# A minibinder on the surface of a bacterial methyltransferase

The surface covered by this binder belongs to protein-L-isoD(D-D) O-methyltransferase from Bacillaceae. It runs from a group of strands, across largely nonpolar helices, to neighboring loops. The 63-residue minibinder lays two helices and a tail over it.

Target sequence: MSFLDCSLGLGSDSIVASFIVGESGSVTGIEARPELAYLVKTGLKEWDSGIEAINKAMDKIEVLQGYSLEFLEAKEDNSVDCVYFDPMFDESILESDGIRGLTHFAVYDGLSQELIEHAYRVARKRVVLKDHFRSSRFDDFGFEVYRRKTAKFHFGVIEKE

Starting binder sequence: MTEEEQEKEDLISVRASFRFFATPIKPADPKYEDIVVNAVVKFLAKLRKKDRKEYGGKLTKNN

All structures and outcomes here are predictions from a structural model, plausible but untested by experiment. Each step mutates the binder and is compared with the parent sequence, the best design up to that point.

## The first helix and the tail

Step 1 combines R19->D and N63->I. The binder's R19, in the first helix, lies near the like-charged target R148, while N63, at the tail's tip, touches target L10 and F89. This variant is predicted to keep its affinity, and the parent sequence stands. D19 hardly reaches target R148, and I63 meets target G9, L10 and L36. The charge repulsion apparently costs little.

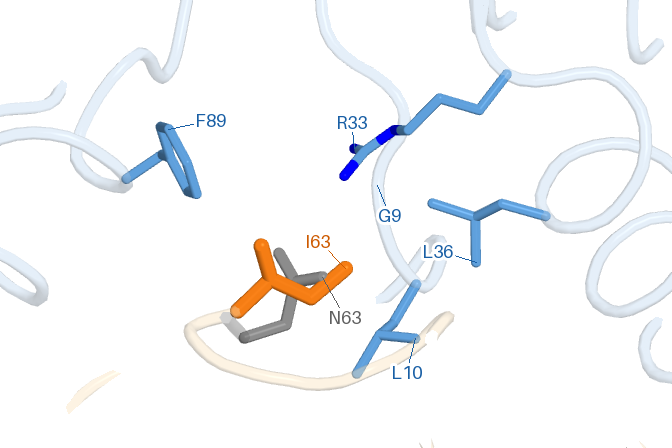
N63->I near target G9, L10, L36 and F89, with the old side chain gray, the new one orange and target residues blue. These views use one predicted model apiece and draw its polar contacts as dashes; the discussion ignores those that don't recur across predictions.

Step 2 makes F18->W and F21->M in the first helix. F18 rests on target V16 and I20, and F21 sits among target F3, D13, V16, A17 and Y84. The computed verdict is improved binding, and both mutations enter the parent sequence. W18 adds target F19, while M21 keeps the old contacts except F3. The larger indole may bury more nonpolar surface, although neither mutation is tested alone.

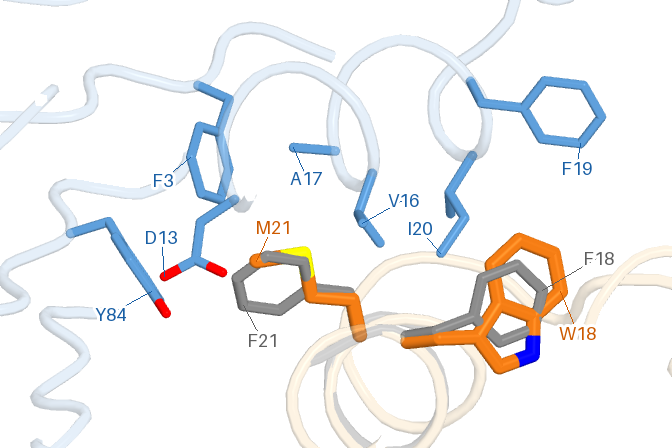
F18->W and F21->M among target F3, V16, F19, I20 and Y84.

Step 3 brings K26->V to the loop after that helix, where the lysine touches target I20. Introduced into the binder, it gives a modelled affinity that is conserved, and it is not retained. V26 contacts target M1 and I20, but binder I25 leaves I20, perhaps an even trade.

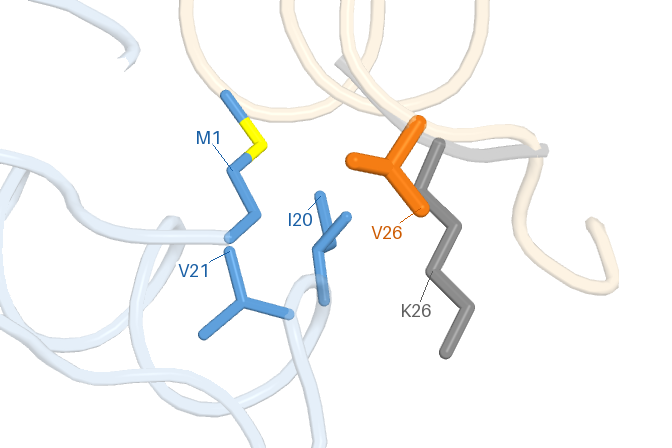
K26->V beside target M1, I20 and V21.

Step 4, I25->V, shortens a residue at the helix end that contacts target M1, F3 and I20. Think of it as neutral for predicted binding; I25 stays. The valine keeps only target I20, suggesting that the other contacts add little.

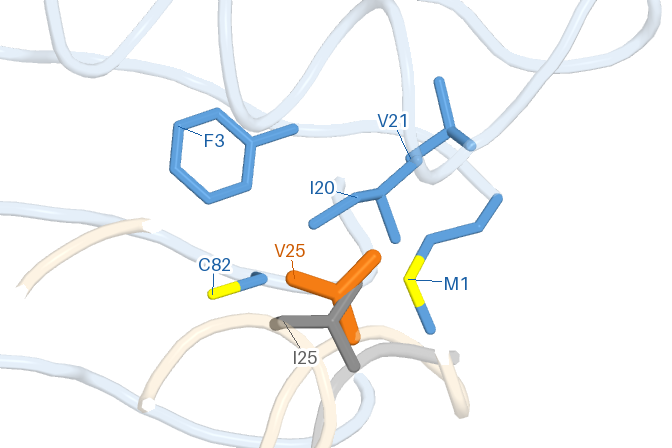
I25->V near target M1, F3 and I20.

## The second helix and the tail

Step 5 pairs K50->N with Y55->F in the second helix, where the old residues lie against target L39 and E35, respectively. On the target, the pair is a probable wash and is set aside. N50 only grazes target L39, and F55 still meets target E35, so the tyrosine hydroxyl seems dispensable.

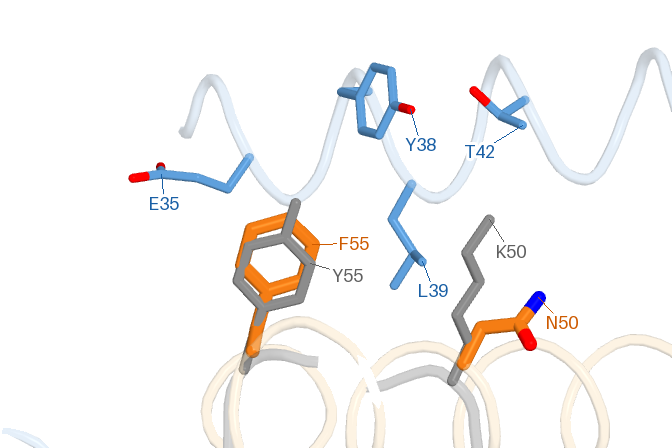
K50->N and Y55->F facing target E35, Y38, L39 and T42.

Step 6 makes I35->H and L59->E. I35, in the second helix, skims target I51 and I54. L59, in the tail, lies against target E35 and L36 and has a backbone hydrogen bond with target R33. The variant is predicted to lose a great deal of affinity and is discarded. H35 contacts target I51, E59 finds no lasting partner, and binder T60 and N63 both leave target L10. A carboxylate near target E35 may dislodge a tail that leucine held in place, though the histidine could share the blame.

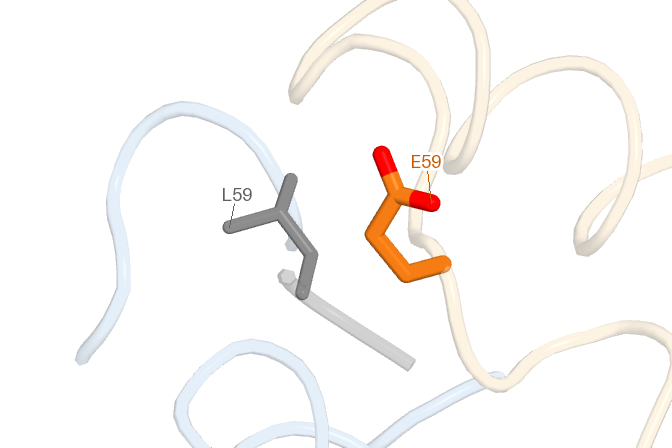
L59->E, with the old binder overlaid on the new pose and no target residue near enough to draw.

Step 7 combines K50->E and K58->R. K50 leans on target L39, and K58, in the tail, has a backbone hydrogen bond with target R33. The verdict is unchanged predicted binding, and neither is kept. E50 still touches target L39, while R58 scarcely meets target R33. The contact at position 50 probably uses the side chain's carbon stem, whatever its charge.

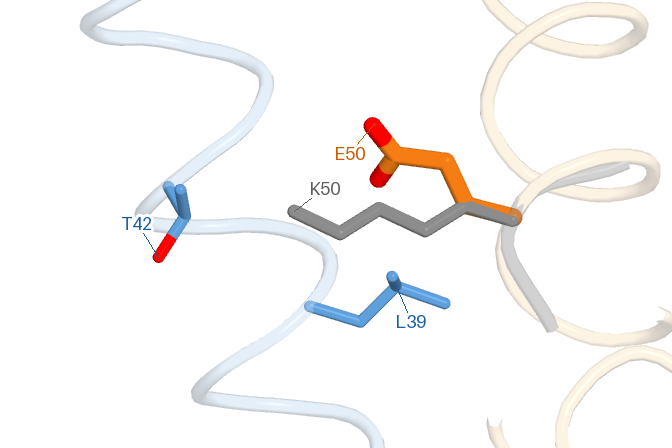
K50->E beside target L39 and T42.

## The target's strands and central helices

Step 8 places P24->E near the end of the first helix, where proline only brushes target R126. In the binder, this gives an improved computed affinity, and E24 joins the parent sequence. It lies against target Y146 and forms a backbone hydrogen bond with target R126, while binder K26 gains a hydrogen bond to the backbone of target V21. The longer reach may help, as may relief from proline's constraint on the helix.

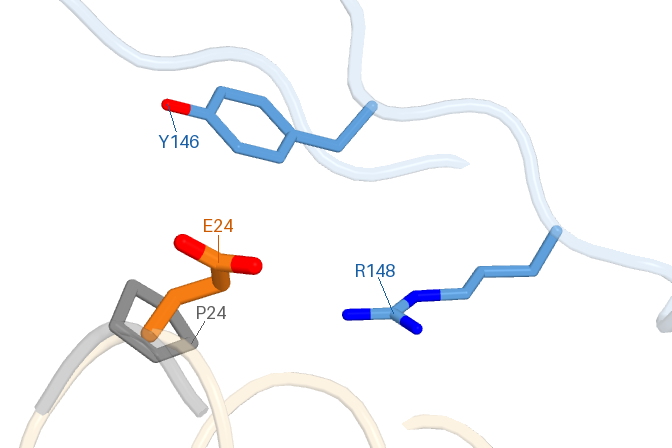
P24->E near target Y146 and R148.

Step 9, E24->Y, replaces that glutamate beside target R126 and Y146. Think of it as neutral for expected binding, leaving E24 in place. Y24 touches target R126, Y146, V157 and E159, with hydrogen bonds to Y146 and E159. The extra contacts bring no evident benefit; reaching target Y146, as both residues do, may be enough.

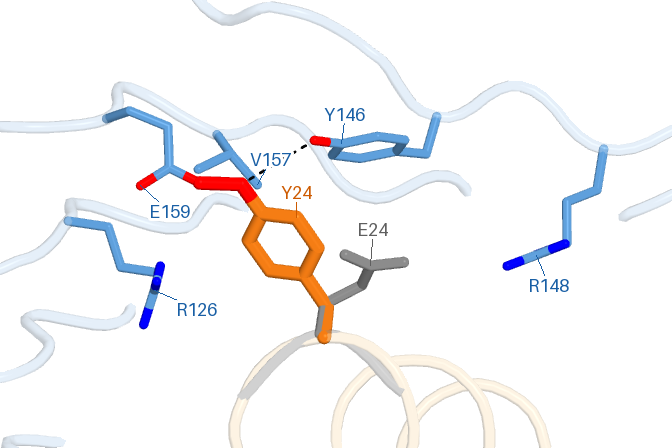
E24->Y among target R126, Y146, V157 and E159.

Step 10 alters both helices with A16->M and V40->T. A16 touches target F155, and V40 touches target S12 and I15. The prediction on the target is a probable wash, and the parent sequence stands. M16 adds target F153 as binder S13 loses it, and T40 keeps valine's partners, probably because their shapes are similar.

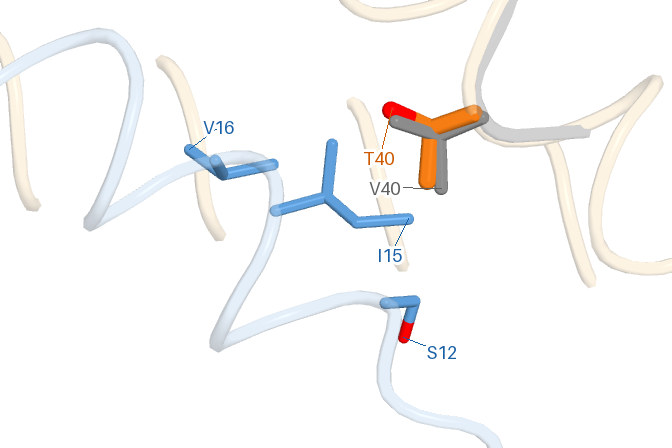
V40->T against target S12, I15 and V16.

Step 11 makes E24->D and I25->R, where E24 engages target R126 and Y146 and I25 now touches target M1. The variant loses predicted affinity and is dropped. D24 forms a salt bridge with target R126 but misses Y146, and R25 lies on target I20, hydrogen bonding to its backbone. These polar links may not repay the lost aromatic contact and the cost of shedding water, but the two mutations' effects cannot be separated.

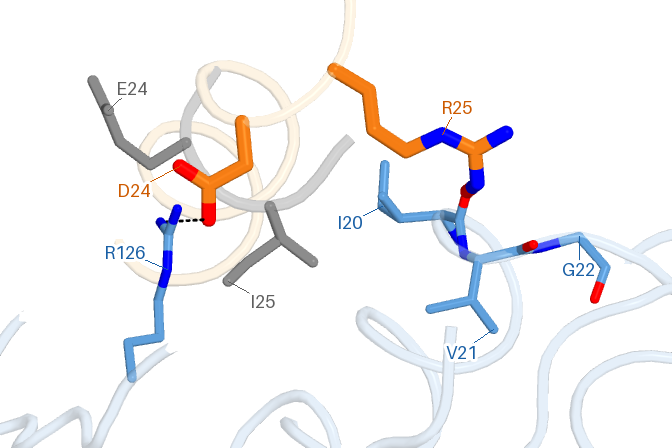
E24->D and I25->R near target I20, V21 and R126, with the old binder overlaid on the new pose.

Step 12 combines M21->F and F43->W. M21 now sits among target F3, D13, V16, A17 and Y84, and F43, in the second helix, among target I15, G43, L44, W47 and M58. The modelled verdict is unchanged binding, so neither is adopted. F21 keeps the same neighbors. W43 trades target M58 for V40 and hydrogen bonds to the backbone of target L10. Both sites seem to accept more than one bulky nonpolar residue, unless opposing effects cancel.

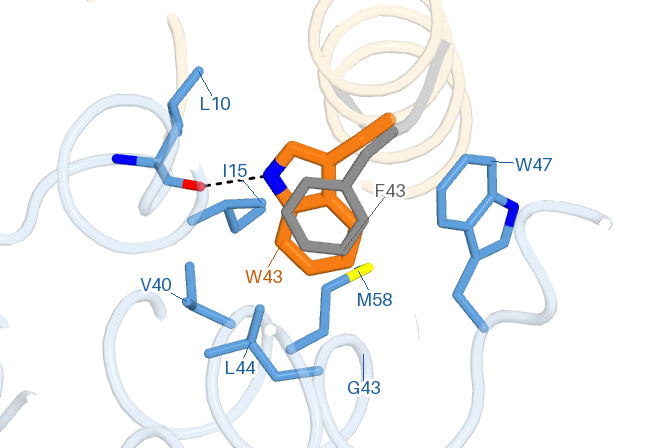
F43->W among target L10, I15, V40, L44, W47 and M58.

## The rim of the interface

Step 13 is A22->S, at a first-helix position in faint contact with target I20. Once introduced, it leaves predicted affinity conserved and is not carried forward. Serine is just as remote from the target, so its hydroxyl presumably has little to do.

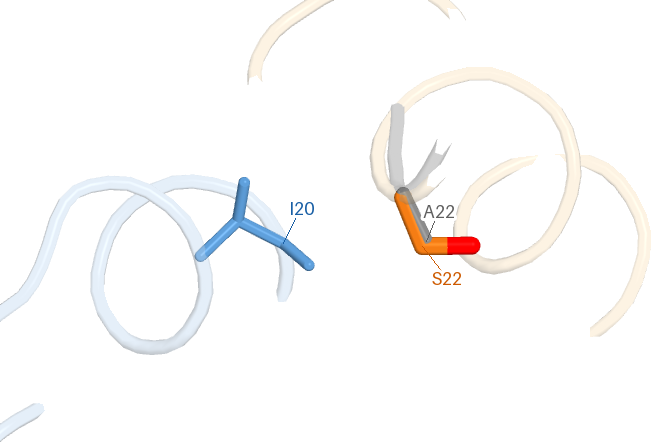
A22->S near target I20.

Step 14 pairs S13->N with K42->L. S13, in the first helix, hydrogen bonds to target K130 and touches target F153; K42, in the second, lies along target W47. Think of the pair as neutral for computed binding, with the parent sequence unchanged. N13 keeps target F153 but loses the K130 bonds, and L42 still covers target W47. Either those bonds matter little or the leucine compensates.

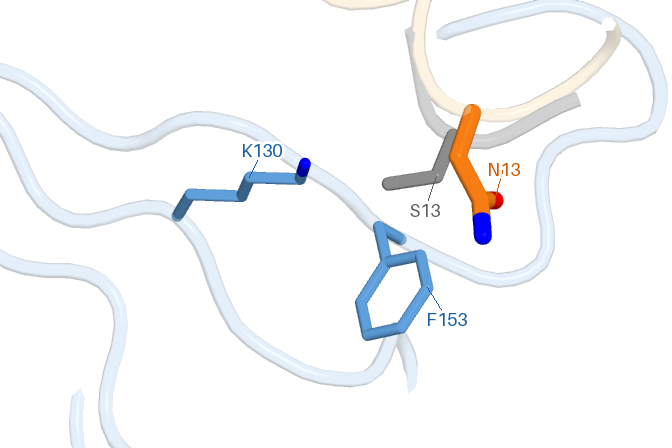
S13->N beside target K130 and F153.

Step 15, E9->I, replaces a first-helix residue that forms a salt bridge with target K152. On the target, this is computed to be a probable wash, and E9 stays. I9 makes no persistent contact, suggesting that the bridge is worth little, as is common when water competes for the charges.

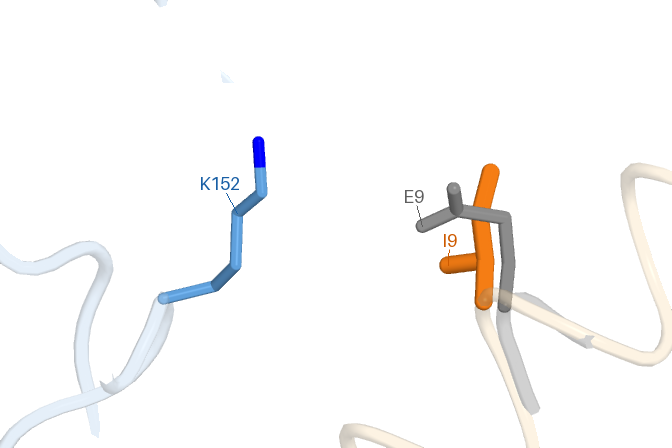
E9->I near target K152.

Step 16 makes K26->L and A39->N. The loop residue K26 touches target I20 and V21 and hydrogen bonds to the latter's backbone, while A39, in the second helix, meets target I54. The variant is expected to keep its affinity and is not adopted. L26 contacts target M1 and V21, and N39 remains on target I54. New nonpolar contact may offset the lost hydrogen bond.

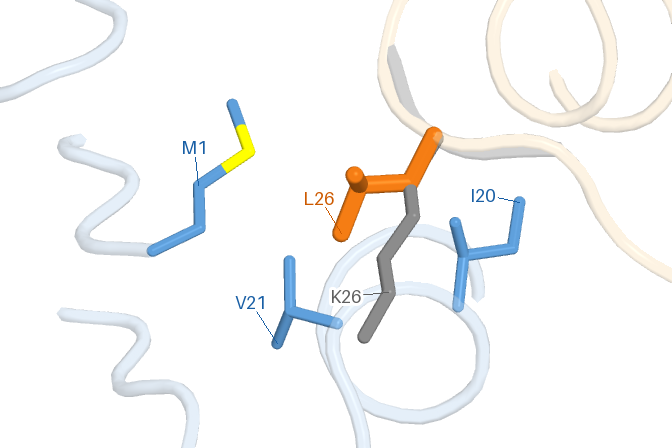
K26->L beside target M1, I20 and V21.

## What the surface asks of a binder

The best design carries F18->W, F21->M and P24->E, and is predicted to bind far better than the starting design, with a confidently modelled interface.

Final binder sequence: MTEEEQEKEDLISVRASWRFMATEIKPADPKYEDIVVNAVVKFLAKLRKKDRKEYGGKLTKNN

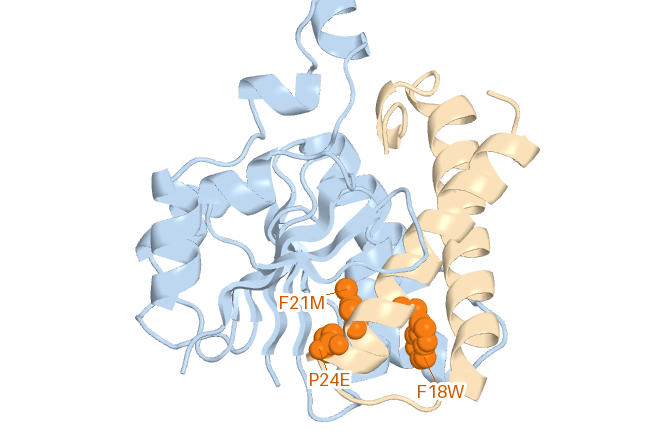
The whole final complex, with the target pale blue, the binder pale orange and side chains that differ from the start as orange spheres.

The predictions favor a broad nonpolar core. Binder W18 and M21, beneficial as a pair, cover the target helix around V16 to I20, and an aromatic residue at binder position 43 fills the site by target I15 and W47. Binder F20 on the strands and S17, hydrogen bonded to target D13 and K130, also look central but are untested. At binder position 24, the predictions favor a side chain that reaches target Y146, either glutamate or tyrosine. In the tail, they favor keeping the nonpolar L59 against target E35 and L36.

The combinations to avoid, by prediction, are H35 with E59 and, less severely, D24 with R25. Binder positions 9, 19, 22, 26 and 50 tolerate the mutations tried, and adjusting their charge or polarity brings no predicted gain.